# Antibody recognition of the UPF0235 protein DGT21_01215

The target was the UPF0235 protein DGT21_01215, from the Terrabacteria group, or possibly one domain of it: MAAIRLPLRVTPKASRDEIIGWRNERLAVKVTAPPVEGAANEAVIKLLSKTLKLRASDLSIVSGHNSRDKVIAIDGCDMGQLREKLARALES

The starting binder was an antibody Fv: VH: QVQLQQSGAELSKPGASVKMSCKASGYTSSDDEIHWIKQRPGQGLEWIGYIDEGEGETEYNQNFKDKATLTADKSSSTAYMELSSLTSEDSAVYYCARWLNRIRYWGQGTTLTVSS VL: DIQLTQSPSSLAVSAGDNVTMSCKSSQSLLNSQININLLAWYQQKPGQSPKLLIYWADNRDSGVPDRFTGSGSGTDFTLTISRVQVEDLAIYYCHQTFSGTTFGGGTKLEIK

Computed backbone of the complex, before any changes:
């Protein structure tokens, strides 16, 4: 089974790290980290790990290392679990 | 609690421009996406566009690209919409709405009347 | 551009009735990567701003009564209101964010 592939749109240099919601077939996220190579990517992994209660080792960037449009591979949960984690994370 | 406070009612003449505001309060994160929605009297909701208050990224409904200009002032947590070359078709209530997962937080609306 | 077509445009029912309204999309709203339909339902009571009822086609927003039920997938979506109450008098809009942002034309619900 292939890992779940989560498409993101990343906005760097934001005022805080936050998962915003779905738009244009991508999960919009904001990170405070600058758009320098590696920093935004590490911030994205940390944000997803913390917010969705997933281990950072289960998350990897598989596309878009140097792009705001990224794809994250997720191991360690199934689709239903991921939907529930996202719904919880996006409750006010 | 997030609150969006919009500027007061506007009365304008055809051919003029108007600029209205949407101020966010209740959280320090004012760099979320602010969406603008038009509603003419007795009509439905029409999406105008959004602005990302952080970097100023915008996206517009094709029908509003030559009508609306979206800007933001991050330091005051205020988004702005300017409508140009006003006609009677621009008479409407204009809402701003904060995107957080879904459009959940709406301003109270700004009524624009363009009198001929 | 994704177009949303709501039907009926209006209906009038008695308090206590069950009602169903439709939203049809010109394109699928299903994000197949995570199996989420990017469709929401809004209620706009007279003189008020719209209020979110349902997101992801079938998830009620916090504080929304369970008599409001969203269903459907892909291109066909339904909002059902069971045991309609007088305060449900409103226009109901569907809304998509799969590609761009579009509202449906609305369904006006009147209570006799």
């Amino acid at each position: 089974m292939a890992a779940i592939r989560l498409p993101l749109r990343v906005t760097p240099k934001a005022s805080r790290d936050e998962i915003i919601g779905w738009r244009n077939e991508r999960l919009a996220v904001k990170v405070t980290a600058p758009p320098v190579e590696g920093a935004a990517n590490e911030a994205v992994i940390k944000l997803l790990s913390k917010t969705l209660k997933l281990r950072a080792s289960d998350l990897s960037i598989v596309s878009g290392h140097n792009s705001r449009d990224k794809v994250i591979a997720i191991d360690g949960c199934d689709m239903g679990q991921l939907r529930e984690k996202l719904a919880r994370a996006l409750e006010s | 609690q997030v609150q969006l406070q919009q500027s007061g009612a506007e009365l304008s003449k055809p051919g003029a421009s108007v600029k209205m505001s949407c101020k966010a309060s209740g959280y320090t994160s004012s760099d979320d996406e602010i969406h603008w929605i038009k509603q003419r009297p007795g009509q439905g909701l029409e999406w105008i566009g959004y602005i990302d208050e952080g970097e100023g990224e915008t996206e517009y409904n094709q029908n509003f690209k030559d009508k609306a200009t979206l800007t933001a002032d991050k330091s005051s947590s205020t988004a702005y919409m300017e409508l140009s070359s006003l006609t009677s078709e621009d008479s409407a209530v204009y809402y701003c709405a904060r995107w957080l997962n879904r459009i959940r937080y709406w301003g109270q609306g700004t009524t624009l009347t363009v009198s001929s | 551009d994704i177009q949303l077509t709501q039907s009926p445009s209006s209906l009038a029912v008695s308090a206590g009735d069950n009602v169903t309204m439709s939203c049809k999309s010109s394109q699928s709203l299903l994000n197949s990567q995570i199996n989420i339909n990017l469709l929401a339902w809004y209620q706009q009571k007279p003189g008020q701003s719209p209020k979110l009822l349902i997101y992801w086609a079938d998830n009620r927003d916090s504080g929304v009564p369970d008599r409001f039920t969203g269903s459907g997938s892909g291109t066909d979506f339904t909002l059902t209101i069971s045991r309609v109450q007088v305060e449900d008098l409103a226009i109901y809009y569907c809304h998509q964010t799969f590609s761009g942002t579009t509202f449906g034309g609305g369904t006006k619900l009147e209570i006799k």

Numbering runs sequentially along each chain. Antibody residues are marked heavy or light, and unmarked residues belong to the target. All structures and binding outcomes were estimated by computation, and none was measured.

The site centred on a strand running from I20 to R23. The light chain gathered around W22 and the neighbouring helical residues R83, L86, A87 and L90, and hydrogen-bonded to the loop at N24 and E25. The heavy chain set acidic side chains against R9, R23, K30 and R68 and reached the loop at S15. Each candidate was made from the current lead, initially the starting Fv, and compared with it.

## 1. Light G100→Y

Predicted affinity for light G100→Y stayed about the same, and the mutation was not kept. This CDR-L3 position hydrogen-bonded to N24 through its backbone, which glycine and tyrosine could both do. The added ring found no steady partner.

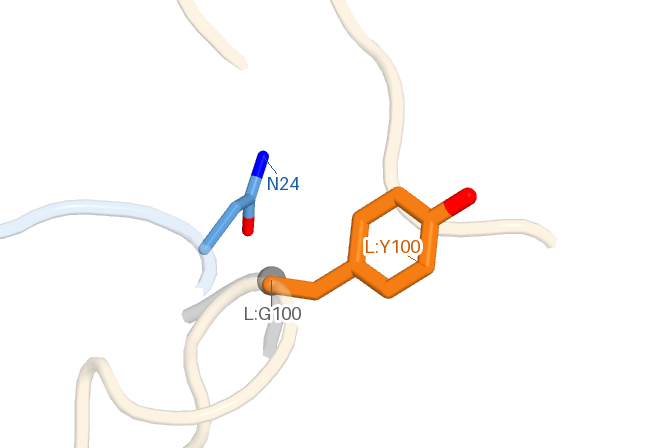
Light G100→Y beside N24, with the old side chain gray, the new one orange and target residues blue. In every panel, a dashed line is a polar contact in that particular model; the description keeps to bonds found in a majority of the models.

## 2. Light S62→E

Modelling light S62→E suggested essentially unchanged binding, so the current lead stood. The CDR-L2 serine had no steady target contact. Glutamate brought a like charge near E91, and light I36 lost its packing on W22, but together these carried no evident cost.

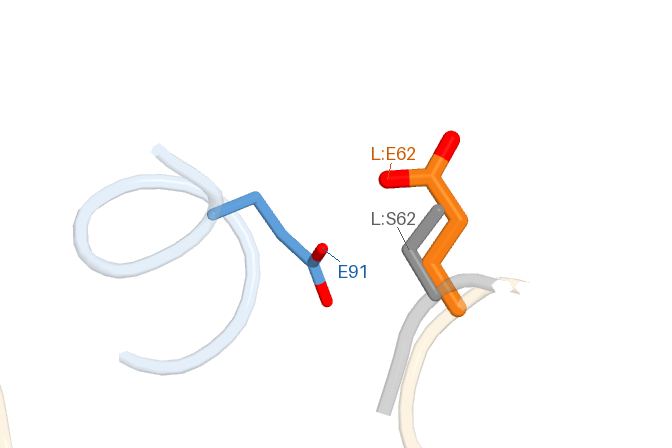
Light S62→E beside E91.

## 3. Heavy N101→D

Heavy N101→D was predicted to be beneficial, and the candidate became the current lead. In CDR-H3, asparagine had made a backbone-to-backbone hydrogen bond with I20 and rested on L90. Aspartate instead lay against G21 and W22 and hydrogen-bonded to the W22 backbone. Heavy L100 gained packing on R23 and light N59 a hydrogen bond to R83, while light I34 left M79. The gain probably reflected better seating of the loop along the central strand.

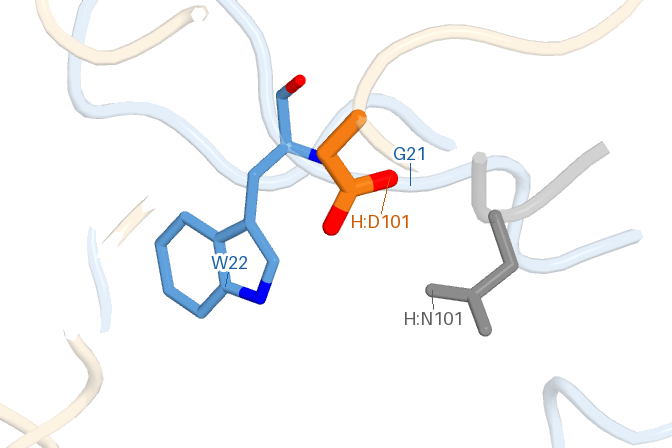
Heavy N101→D with G21 and W22, the old binder laid onto the new pose.

## 4. Heavy R104→E

Heavy R104→E weakened predicted binding and was discarded. The CDR-H3 arginine had hydrogen-bonded to the L90 backbone, whereas glutamate only grazed L90 and S92. Heavy E59 lost its bond to N24 and heavy L100 its packing on R23, although light I34 regained M79. A carboxylate cannot donate a hydrogen bond to a backbone carbonyl, and nearby E91 may have made its charge less welcome still.

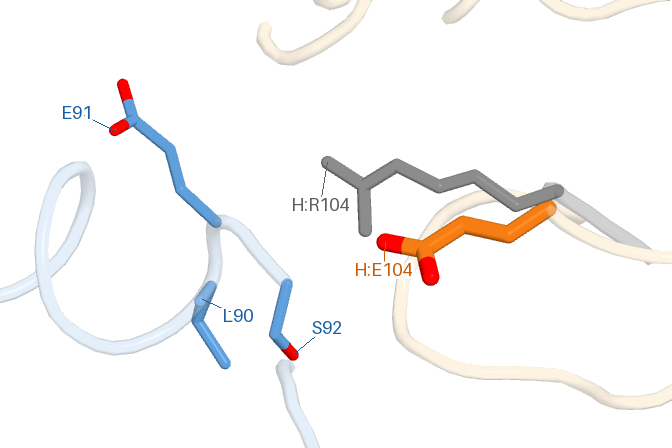
Heavy R104→E near L90, E91 and S92.

## 5. Heavy D31→Q

In computed binding, heavy D31→Q was neither a gain nor a loss, and aspartate stayed. That CDR-H1 residue had packed against A14 and S15 and hydrogen-bonded to S15 and K30. The longer glutamine merely brushed S15, and heavy E59 lost its bond to N24. The contacts did not explain why these losses were tolerated.

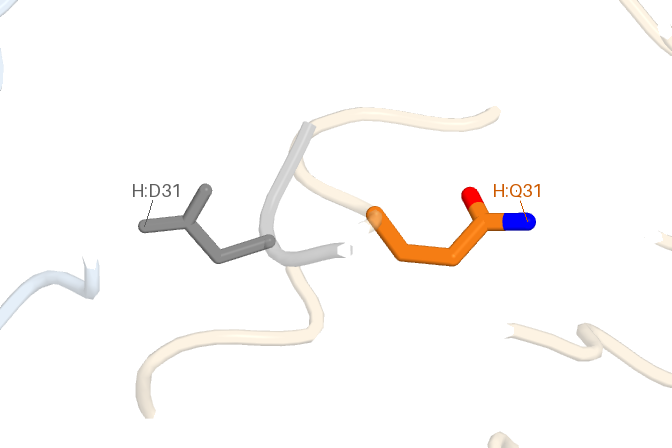
Heavy D31→Q, with the old binder laid onto the new pose.

## 6. Heavy R102→H

With heavy R102→H, predicted binding held, leaving the current lead in place. The CDR-H3 arginine had bonded to the I20 backbone and leaned on L90, which histidine scarcely reached. A new hydrogen bond from light N31 to the E25 backbone may have compensated. The heavy E59 and heavy L100 contacts lost in candidate 4 disappeared here too, suggesting that the earlier setback owed more to heavy position 104 itself.

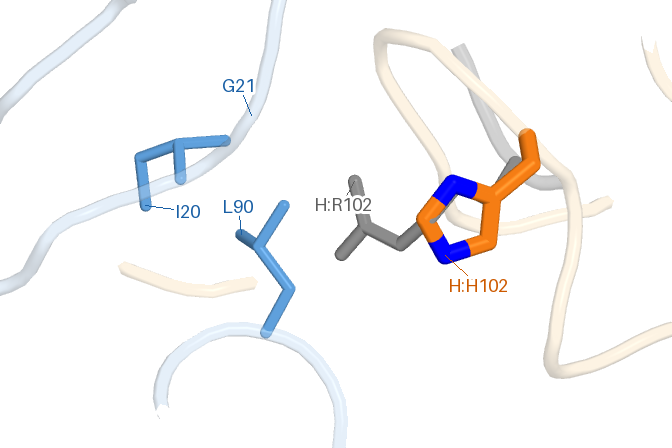
Heavy R102→H near I20, G21 and L90.

## 7. Heavy D32→N, heavy E59→L and light L38→M

Predicted affinity with heavy D32→N, heavy E59→L and light L38→M remained level, and none was retained. In CDR-H1, asparagine removed both a salt bridge to R16 and a like charge near E18, changes that may have cancelled. Leucine in CDR-H2 gave up the bond to N24, while methionine in CDR-L1 preserved packing on W22. Elsewhere, light N31 and light I34 gained contacts with E25 and M79, while heavy E57 lost its bridge to R9 and light F98 its backbone bond to E25.

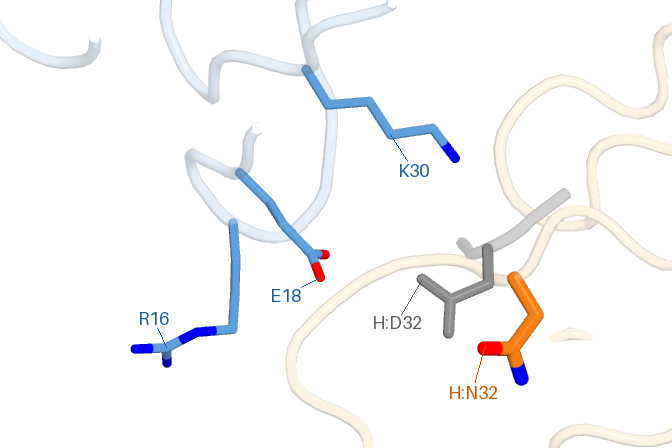
Heavy D32→N among R16, E18 and K30.

## 8. Heavy S29→H, heavy D32→E and light L38→F

Calculations on heavy S29→H, heavy D32→E and light L38→F suggested little change in binding, and the set was dropped. Heavy position 29 remained marginal. The longer acid at heavy position 32 bridged to K30 in place of R16, and phenylalanine covered W22 as leucine had. Light W56 gained a backbone bond to R83, but the light chain lost contacts with P7, L82 and the E25 backbone.

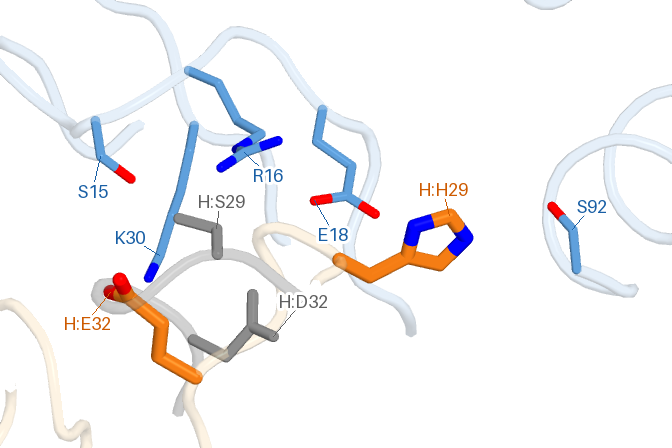
Heavy D32→E and heavy S29→H with S15, R16, E18, K30 and S92.

## 9. Heavy Y50→D

The computed verdict on heavy Y50→D was that it was inconsequential, so tyrosine remained. This CDR-H2 residue had packed against R23 and hydrogen-bonded to it. Aspartate formed a salt bridge there instead, as did heavy E59, while heavy E57 lost its bridge to R9. Extra charge pairing at R23 apparently did no more than replace what was surrendered.

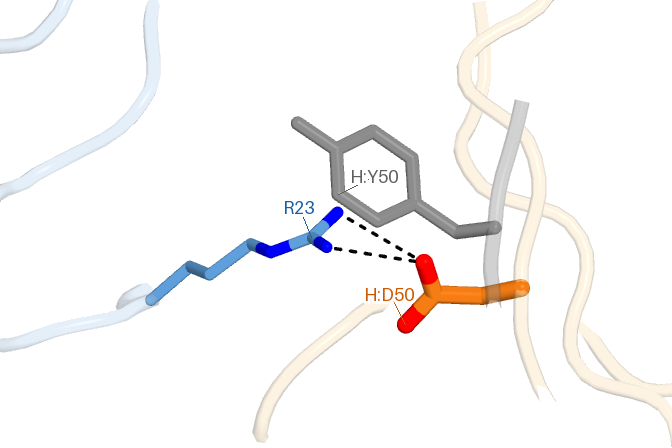
Heavy Y50→D beside R23.

## 10. Heavy E33→Y

Heavy E33→Y strengthened predicted binding and was carried forward. The CDR-H1 glutamate had formed a salt bridge with R23. Tyrosine both hydrogen-bonded to that arginine and packed against it, and heavy D31 gained packing on K30. An aromatic ring offers arginine a broad surface and costs less to remove from water than a carboxylate, which may explain the advantage.

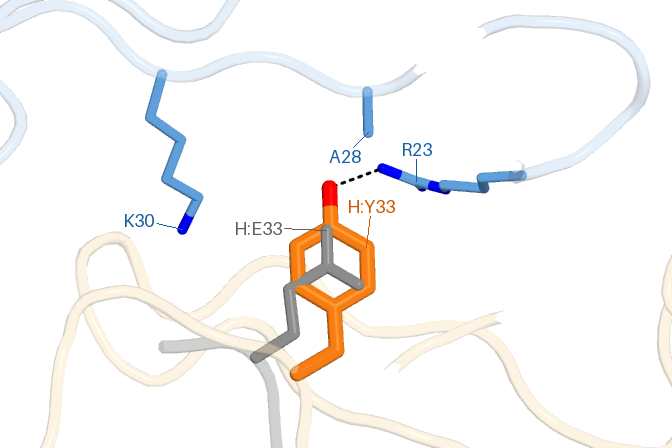
Heavy E33→Y with R23, A28 and K30.

## 11. Light I34→L

In modelled binding, light I34→L was on a par with the current lead, which was retained. Both isomers packed against W22 and L82 from CDR-L1. Leucine also reached L6, and light N31 settled against W22, but the wider contact brought no discernible benefit.

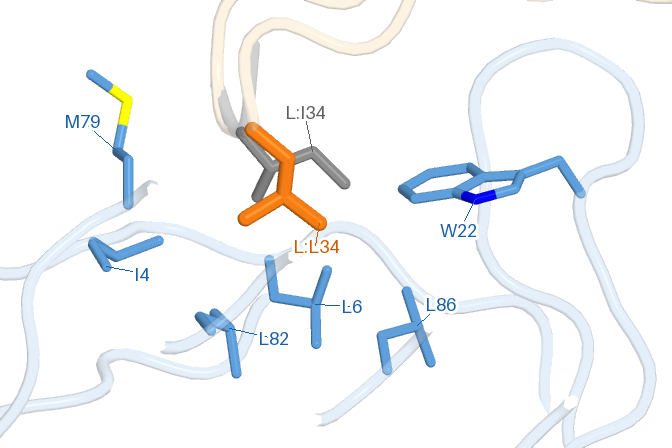
Light I34→L among I4, L6, W22, M79, L82 and L86.

## 12. Light Q33→E

For light Q33→E, binding was predicted to hold, and glutamine stayed. It had rested on P7, whereas glutamate only skirted I4, R5, P7 and M79. This CDR-L1 contact seemed to contribute little.

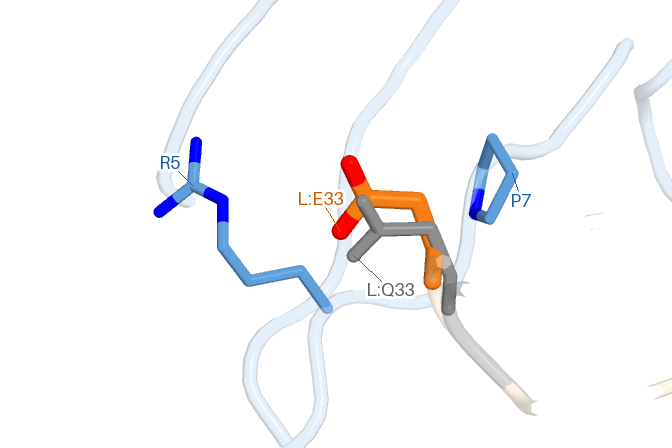
Light Q33→E near R5 and P7.

## 13. Light N31→Q

Predicted affinity for light N31→Q went up, making this candidate the current lead. The CDR-L1 asparagine had hydrogen-bonded to the E25 backbone. Glutamine, one methylene longer, lay against W22 instead. Its reach may have let it cover the indole more effectively, at the price of a polar bond that water could replace.

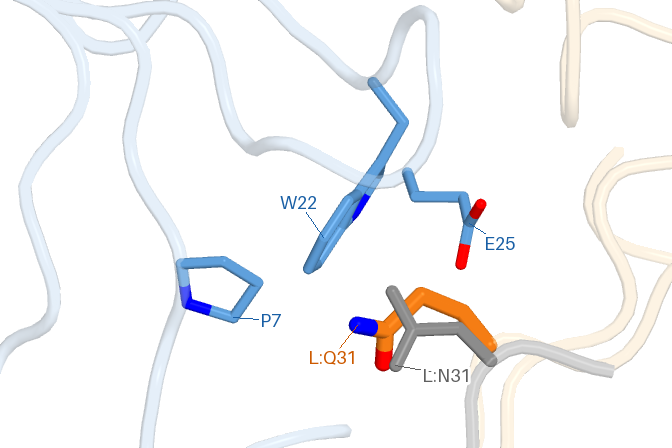
Light N31→Q with P7, W22 and E25.

## 14. Heavy D31→N, light I34→L and light T97→S

Modelling heavy D31→N, light I34→L and light T97→S suggested better binding, and all three entered the current lead. Heavy N31 kept the hydrogen bonds to S15 and K30, added others to E18 and the R16 backbone, and shifted its packing to R16, I20 and K30. Light L34 again reached L6, while light S97 in CDR-L3 lost the backbone bond to N24.

Unlike aspartate, asparagine can donate side-chain hydrogen bonds, which should suit E18. That made it a plausible contributor, especially as light I34→L alone had been neutral in an earlier lead, but no candidate isolated its effect.

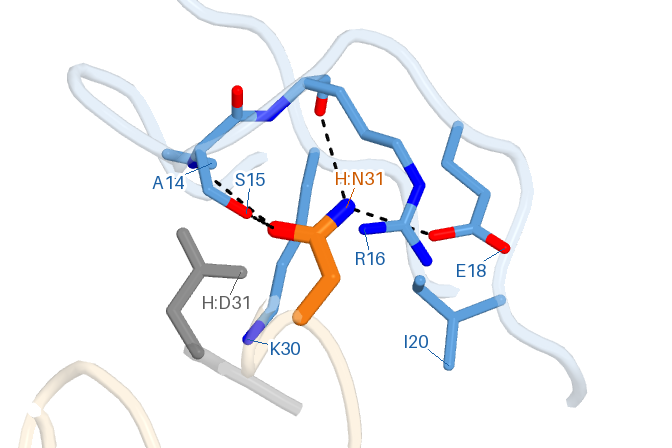
Heavy D31→N with A14, S15, R16, E18, I20 and K30.

## 15. Heavy G54→E

Heavy G54→E was computed to be of little consequence and was not adopted. The CDR-H2 glycine had no steady partner, while glutamate packed against A14, hydrogen-bonded to S15 and bridged to K30. Heavy N31, however, lost its bond to the S15 backbone, so the two residues may have competed for one loop.

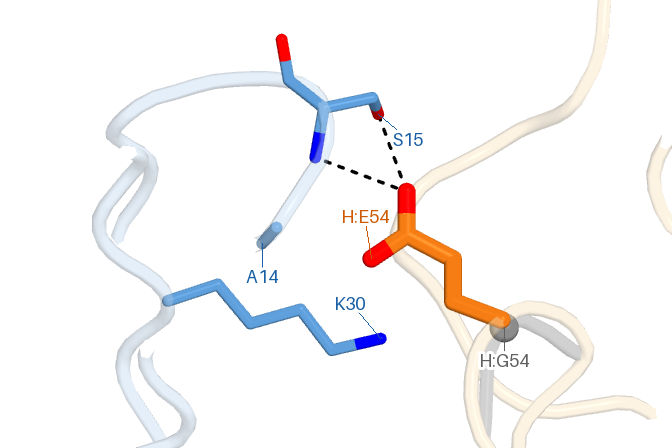
Heavy G54→E with A14, S15 and K30.

## 16. Light I36→E, light Y55→N and light G100→T

In predicted binding, light I36→E, light Y55→N and light G100→T together were a large step backward and were rejected. No reliable pose emerged, so the new contacts were unknown. Previously, light I36 in CDR-L1 had packed against W22 and R83, light Y55 in the framework had brushed A87 and E91, and light G100 had bonded to N24. Placing a charge in the nonpolar cluster around W22 was a likely cause, although the three effects could not be separated.

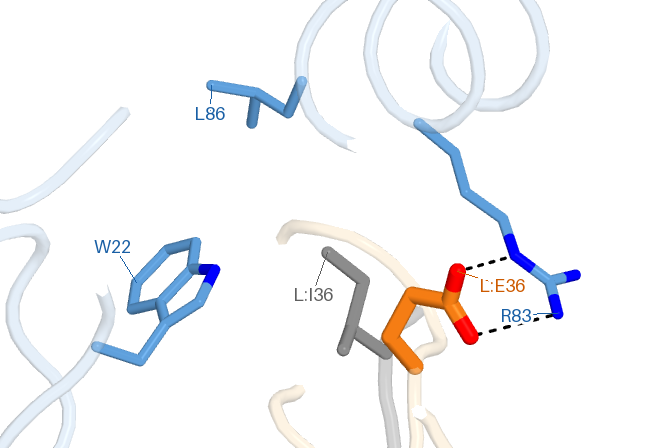
Light I36→E with W22, R83 and L86.

## The resulting design and the target's preferences

Candidate 14 was the best overall, with a confidently modelled interface and far better predicted binding than the starting Fv. It carried heavy D31→N, heavy E33→Y, heavy N101→D, light N31→Q, light I34→L and light T97→S.

Its sequence was: VH: QVQLQQSGAELSKPGASVKMSCKASGYTSSNDYIHWIKQRPGQGLEWIGYIDEGEGETEYNQNFKDKATLTADKSSSTAYMELSSLTSEDSAVYYCARWLDRIRYWGQGTTLTVSS VL: DIQLTQSPSSLAVSAGDNVTMSCKSSQSLLQSQLNINLLAWYQQKPGQSPKLLIYWADNRDSGVPDRFTGSGSGTDFTLTISRVQVEDLAIYYCHQSFSGTTFGGGTKLEIK

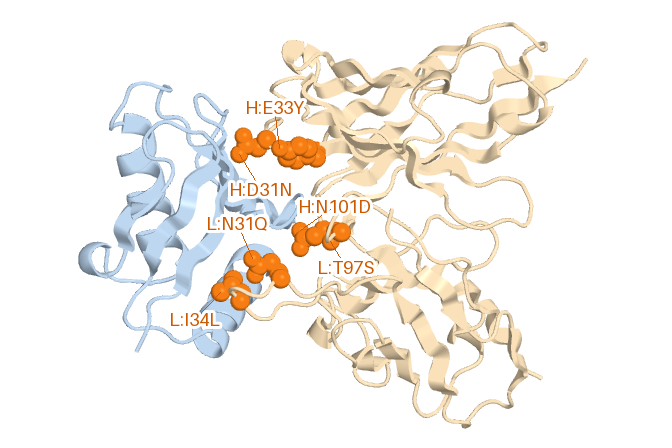
The whole final complex, with the target pale blue, the binder pale orange and side chains that differ from the start as orange spheres.

The predictions favored a binder that enclosed W22 with uncharged side chains: light Q31, light L34, light I36, light L38 and light W56, the last also covering the helix. Along the central strand they favored aspartate at heavy 101, bonded to the W22 backbone, and tyrosine at heavy 33, which finally packed against I20, R23 and K30. The best combination placed a short amide at heavy 31 among S15, E18 and K30, while heavy D52, heavy E55 and heavy E57 paired with the target's basic residues.

The predictions argued against replacing heavy R104 with an acid near the end of the helix and, less certainly, against an acid at light 36. New salt bridges from heavy positions 50 and 54 brought no expected gain, nor did a ring at light 100. Despite this site's many positive charges, the single mutations that improved modelled binding all added packing against W22 or R23.